The target is a DUF7674 domain-containing protein from Pedobacter.

Target sequence: MSDEDFFEDLIKSFPILKTDIEEEDRYMIYMRMEVFAGYTNKLIEENKIPEITKCFDFLESKIDLMSDTLKNALNVSYCEALLLGKNANIMAPIVRIMPTKLSIIYAEYEQYYEDICKRHLDSGQ

Starting nanobody, numbered sequentially along the chain: EVQLQASGGGLVQAGGSLRLSCAASRSILPLYHNGWYRQAPGKQRELVASIVTLGGTDYPDSVKGRFAISRDNAENTVYLQMNSLKPEDTAVYYCNTRRGSVESFWGQGTQVTVSS

Predicted starting complex, target first:
Amino acid sequence: MSDEDFFEDLIKSFPILKTDIEEEDRYMIYMRMEVFAGYTNKLIEENKIPEITKCFDFLESKIDLMSDTLKNALNVSYCEALLLGKNANIMAPIVRIMPTKLSIIYAEYEQYYEDICKRHLDSGQ
Amino acid sequence: EVQLQASGGGLVQAGGSLRLSCAASRSILPLYHNGWYRQAPGKQRELVASIVTLGGTDYPDSVKGRFAISRDNAENTVYLQMNSLKPEDTAVYYCNTRRGSVESFWGQGTQVTVSS
């Protein structure tokens, strides 16, 4: 699956995102994934569980088809935006509704991020 | 708090090259995404290069193949190599470092002027 095919499929599944995704050039893979993460974060803020589930199911269906670039964007653009966003404090129940592959990816990125924070923490609080 | 100092702008003829630098005040670049933005008079600020925490890069079509972002964690510095410059690249260039959706720091702008 090409990176462009992924975002075309994303727009088909989430037509509301068409304008915001297409505003970013087709080679802006990380910025486009952040648009989707922002949409997911808004749904989390509004507690729209069925719509959140649709976002996670879409990603789950694509994980095995993603390029290395898309897999990296799933980590640093999508998972990070959830982990460090305004909804960070309520993510525990949200992670529990993630499908299997996505939940593993999120947990591994959370652990990775926690580890690099420990290595680079240079002063107190 | 991260302070960013951007430098390296100037006047260059079309077809020329410039290298912009963005020095960070602390050694925390591996935690952050870094980007270069530009703003020409009367236009909105646009992203022209970004590098994410794990080393992936984004470039818009207008600069892809001509601009290259890099960073040197040992020197706490992010670079933008600009080659094959065009008059339409004339703008004030800003560096940015960000973490998550809400934490963002900007450098002062540095003027790039490309004469025809």

All structures and binding outcomes described here come from computational prediction rather than measurement.

## Mutant 1: H33->R

The binder's H33, in CDR1, rests against target V76 and E80, hydrogen bonding to E80 and the V76 backbone. H33->R leaves predicted affinity about level, so the starting design remains the parent. Arginine keeps the backbone bond and trades E80 for a salt bridge with target E34. With contacts also shifting elsewhere, gains and losses probably cancel.

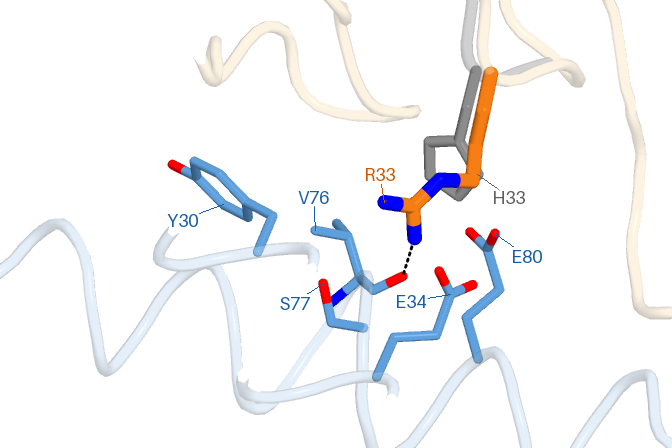
H33->R near target E34, V76 and E80, with the old side chain in gray, the new one in orange and target residues in blue. Here and below, any dashes link polar atoms that lie close in one sampled model; the text counts only contacts that most of the models share.

## Mutant 2: R99->F

In CDR3, R99 lies against target L84 and Y113 and hydrogen bonds to the latter. R99->F is predicted to impair binding severely and is dropped. Phenylalanine touches both residues but cannot make that bond, and binder H33 loses its bond to the target's V76 backbone. Nonpolar contact alone seems a poor substitute for a flexible, charged side chain here.

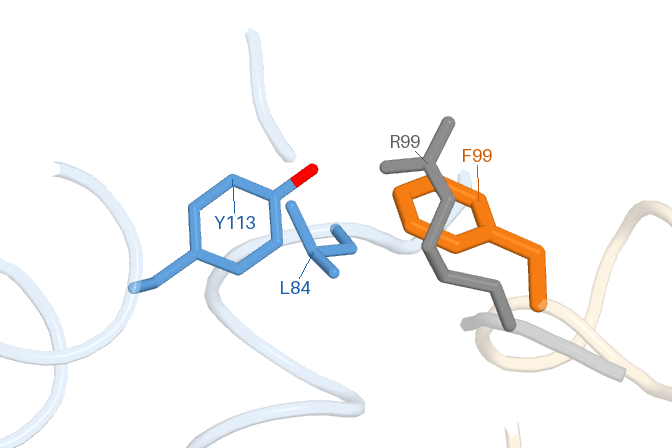
R99->F beside target L84 and Y113.

## Mutant 3: L54->N

L54, in CDR2, contacts target N72, V76 and Y112. The L54->N mutant outperforms the parent in silico and replaces it. Asparagine gives up the leucine's packing and hydrogen bonds to N72. An amide can both donate and accept hydrogen bonds, which plausibly makes it a better neighbor for the target's own amide.

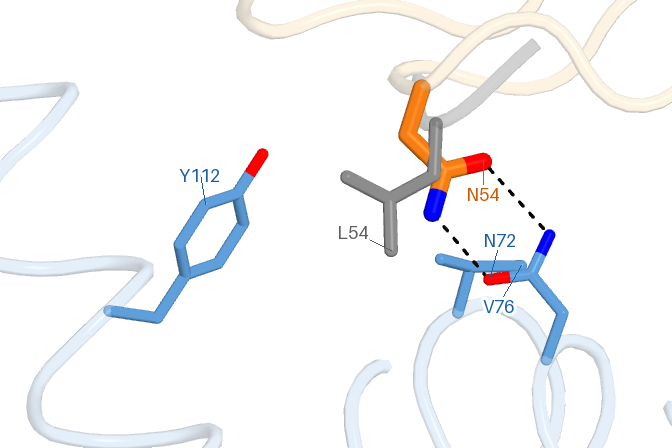
L54->N with target N72, V76 and Y112.

## Mutant 4: L31->R

L31 of CDR1 nestles against Y113, I116, C117 and H120 on a target helix. With L31->R, predicted affinity is lower, and leucine stays. Arginine still reaches C117 and H120, and its backbone bonds to Y113, but side-chain packing with Y113 and I116 disappears. This largely hydrophobic patch probably prefers a nonpolar partner.

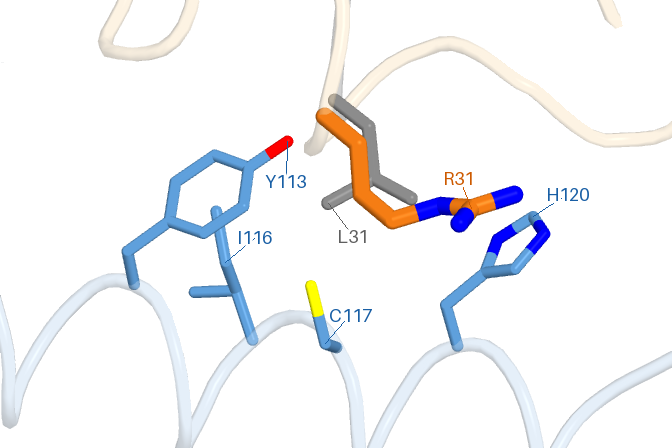
L31->R against target Y113, I116, C117 and H120.

## Mutant 5: G100->D

The binder's G100, in CDR3, only grazes target L84. G100->D is expected to hurt and is set aside. Aspartate contacts target A81 without finding a polar partner. A charge beside nonpolar residues may be costly, or the loop may need glycine's flexibility.

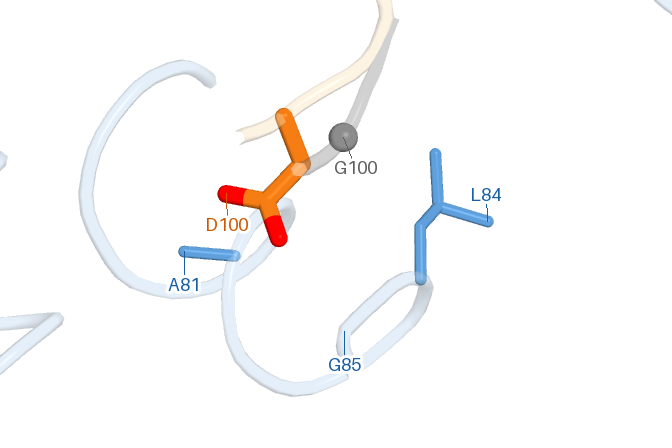
G100->D near target A81, L84 and G85.

## Mutant 6: G56->R

Another glycine, G56 in CDR2, sits at the edge of contact with target Y30 and N72. G56->R is expected to be a much weaker binder, so the parent stands. Arginine leans against N72, while binder D58 loses its hydrogen bond to the backbone of target M31. The loop may have little room for such bulk, or may adopt a shape that favors glycine.

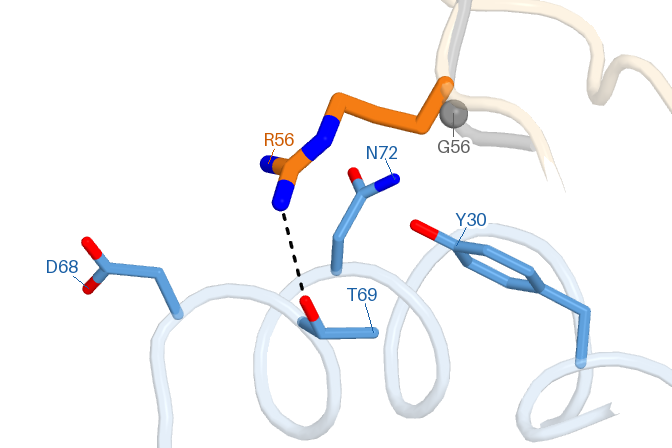
G56->R near target Y30, T69 and N72.

## Mutant 7: S50->T

S50, in CDR2, has no consistent contact with the target. S50->T is predicted to improve binding and joins N54 in the parent. Threonine brushes target M28 and Y30, and its extra methyl group may fill a little space or steady the strand. Binder D58 loses its bond to target M31 here too, so that loss alone is unlikely to explain the previous mutant.

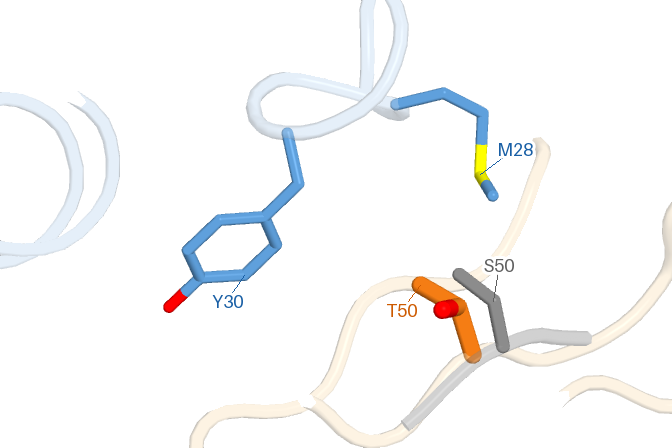
S50->T beside target M28 and Y30.

## Mutant 8: Y32->F

Y32 of CDR1 makes no lasting contact with the target. Removing its hydroxyl with Y32->F has little effect on predicted affinity, and tyrosine is retained. Phenylalanine also stays clear of the target. Neighboring H33 loses its bond to the target's V76 backbone, suggesting that this bond is dispensable.

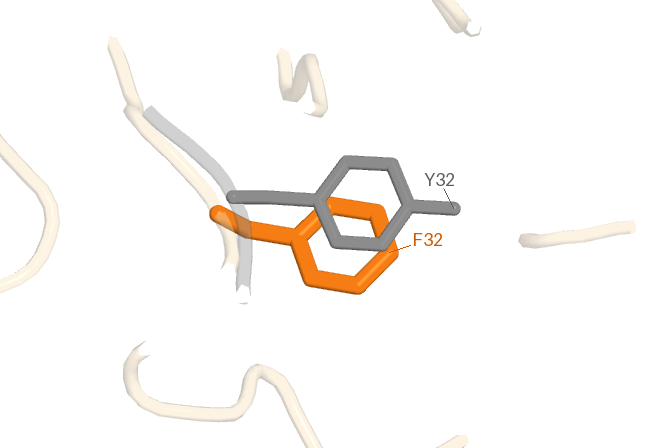
Y32->F, with no target residue close enough to draw.

## Mutant 9: N54->S

The parent's N54 hydrogen bonds to target N72. The N54->S mutant underperforms in silico, so asparagine stays. Serine also bonds to N72, while binder L31 loses contact with target Y113. The mere presence of a bond therefore cannot explain the preference for asparagine, whose reach or geometry may fit better.

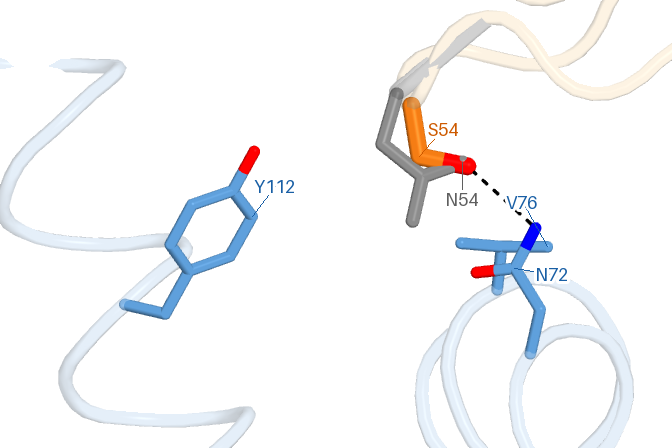
N54->S with target N72, V76 and Y112.

## Mutant 10: Y59->F

Y59, in CDR2, lightly touches D25, Y27 and M28 in a target loop. Y59->F performs much like the parent in silico and is not carried forward. Phenylalanine makes the same glancing contacts, so the hydroxyl appears to contribute little.

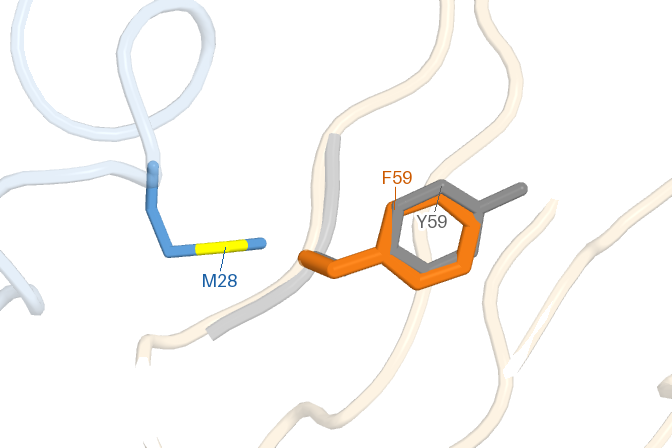
Y59->F next to target M28.

## Mutant 11: D58->E

D58 of CDR2 sits against target M28 and Y30 and hydrogen bonds to the backbone of I29 and Y30. D58->E is expected neither to help nor to hurt, and aspartate remains. Glutamate preserves these interactions, adds packing with I29 and bonds to the M31 backbone. Exposed backbone NH groups at the start of a helix suit a carboxylate, and either length seems to serve.

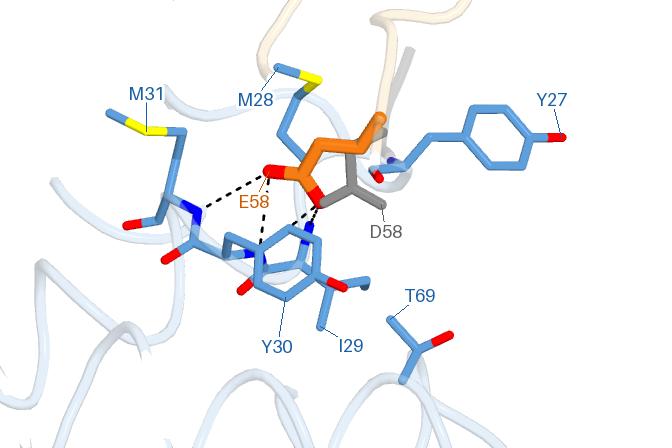
D58->E at target M28, I29, Y30 and M31.

## Mutant 12: R99->Y

In the current parent, R99 touches target Y113 and hydrogen bonds to it. Predicted affinity is lower with R99->Y, which is discarded. Despite its hydroxyl, tyrosine only skims Y113. Binder P30 also loses contact with target H120, and binder H33 its bond to the V76 backbone. Both aromatic replacements suggest that arginine's reach, flexibility or charge matters here.

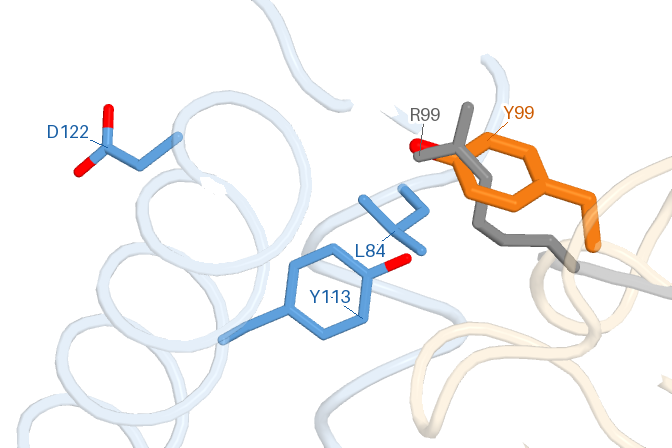
R99->Y near target L84, Y113 and D122.

## Mutant 13: T50->M

The binder's T50 makes slight contact with target M28 and Y30. T50->M is expected to bind about as well as the parent, which keeps threonine. Methionine reaches target M31, and binder D58 regains its bond to that residue's backbone, but binder R99 loses its bond to target Y113. These changes may offset each other, and the position evidently tolerates a longer nonpolar side chain.

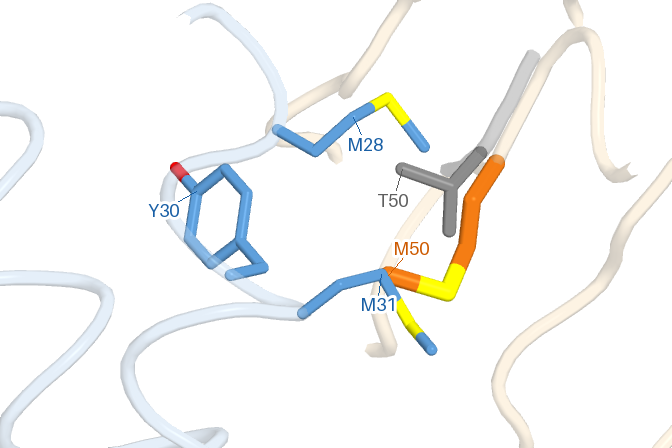
T50->M among target M28, Y30 and M31.

## Mutant 14: T53->S

T53, in CDR2, brushes target V76, E80 and Y109. Predicted affinity is higher with T53->S, and this mutant becomes the parent. Serine retains only a light touch on V76, and binder H33 stops packing against that residue. The contacts do not explain the gain, though removing a methyl group might let the loop settle more comfortably.

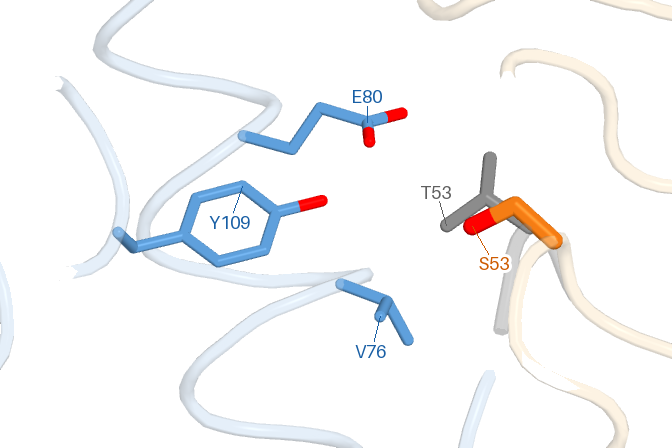
T53->S near target V76, E80 and Y109.

## Mutant 15: D58->E

With S53 in the parent, D58 still contacts target M28 and Y30 and bonds to the backbone of I29 and Y30. In this background, D58->E leaves predicted binding essentially unchanged and is not adopted. Glutamate again adds I29 packing and a bond to the M31 backbone. A longer set of contacts need not mean higher predicted affinity, perhaps because a more flexible side chain costs more to hold still.

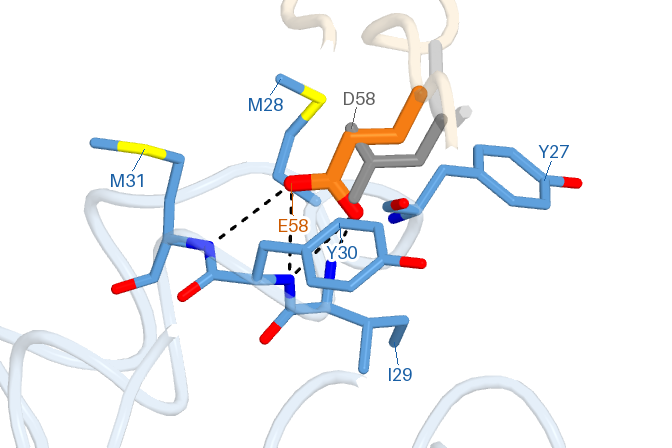
D58->E in the S53 background, with target M28, I29, Y30 and M31.

## Mutant 16: V52->I

V52 of CDR2 is tucked against target Y30 and V76. The conservative mutation V52->I is predicted to impair binding sharply, and valine stays. Isoleucine touches the same residues, so the contacts offer no explanation. One possibility is a space too snug for an extra carbon.

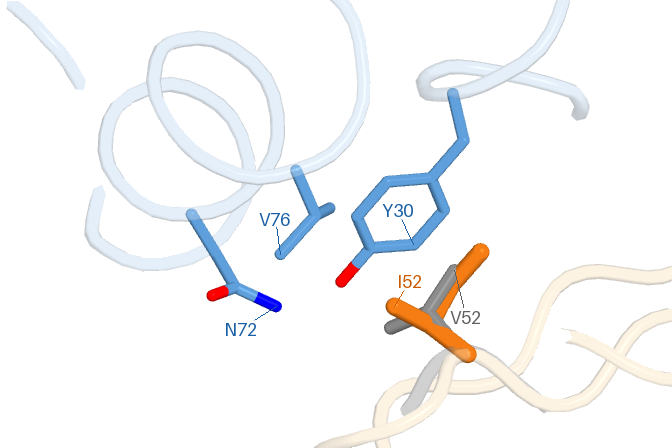
V52->I with target Y30, N72 and V76.

## Mutant 17: V52->D

V52->D puts a charge where the binder's valine meets target Y30 and V76. The mutant underperforms badly in silico and is rejected. Its position on the target cannot be predicted reliably, so no new contacts can be assigned. Burying a carboxylate against nonpolar groups is probably costly. Together with isoleucine, this suggests that both size and hydrophobicity matter.

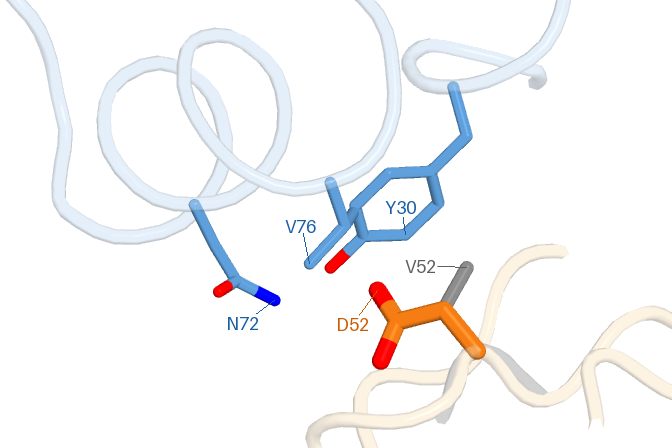
V52->D laid onto the parent's pose, near target Y30, N72 and V76.

## What the predictions favor

The best design carries S50->T, T53->S and L54->N, all in CDR2. It is expected to be a much stronger binder than the starting nanobody, and its interface is modelled with confidence.

Final sequence: EVQLQASGGGLVQAGGSLRLSCAASRSILPLYHNGWYRQAPGKQRELVATIVSNGGTDYPDSVKGRFAISRDNAENTVYLQMNSLKPEDTAVYYCNTRRGSVESFWGQGTQVTVSS

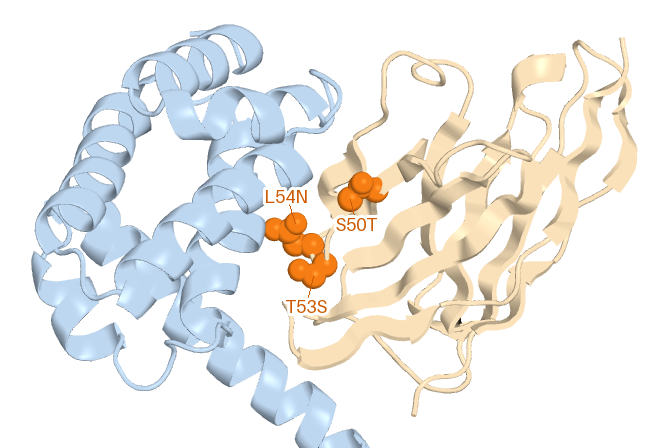
The final complex, with the target in pale blue, the binder in pale orange and the changed side chains as orange spheres.

The predictions favor nonpolar side chains at two binder positions: valine at 52, against target Y30 and V76, and leucine at 31, against target Y113, I116, C117 and H120. They favor asparagine at 54 for target N72 and arginine at 99 for target L84 and Y113. At 58, either acidic residue serves the backbone of target I29 and Y30. Position 50 does well with threonine or methionine, 53 prefers serine to threonine, and 33 accepts histidine for target E80 or arginine for target E34.

Other modelled contacts are untested by mutation. Binder R98 forms a salt bridge with target E34, and binder S27 and P30 meet target H120. Framework residues L47, P60, D61 and K64 cover target D25, Y27, M28 and M31.

The changes to avoid, according to the predictions, are extra bulk or charge at binder position 52, aromatic rings at 99, arginine at 31, leucine or serine at 54, and charged replacements for the glycines at 56 and 100.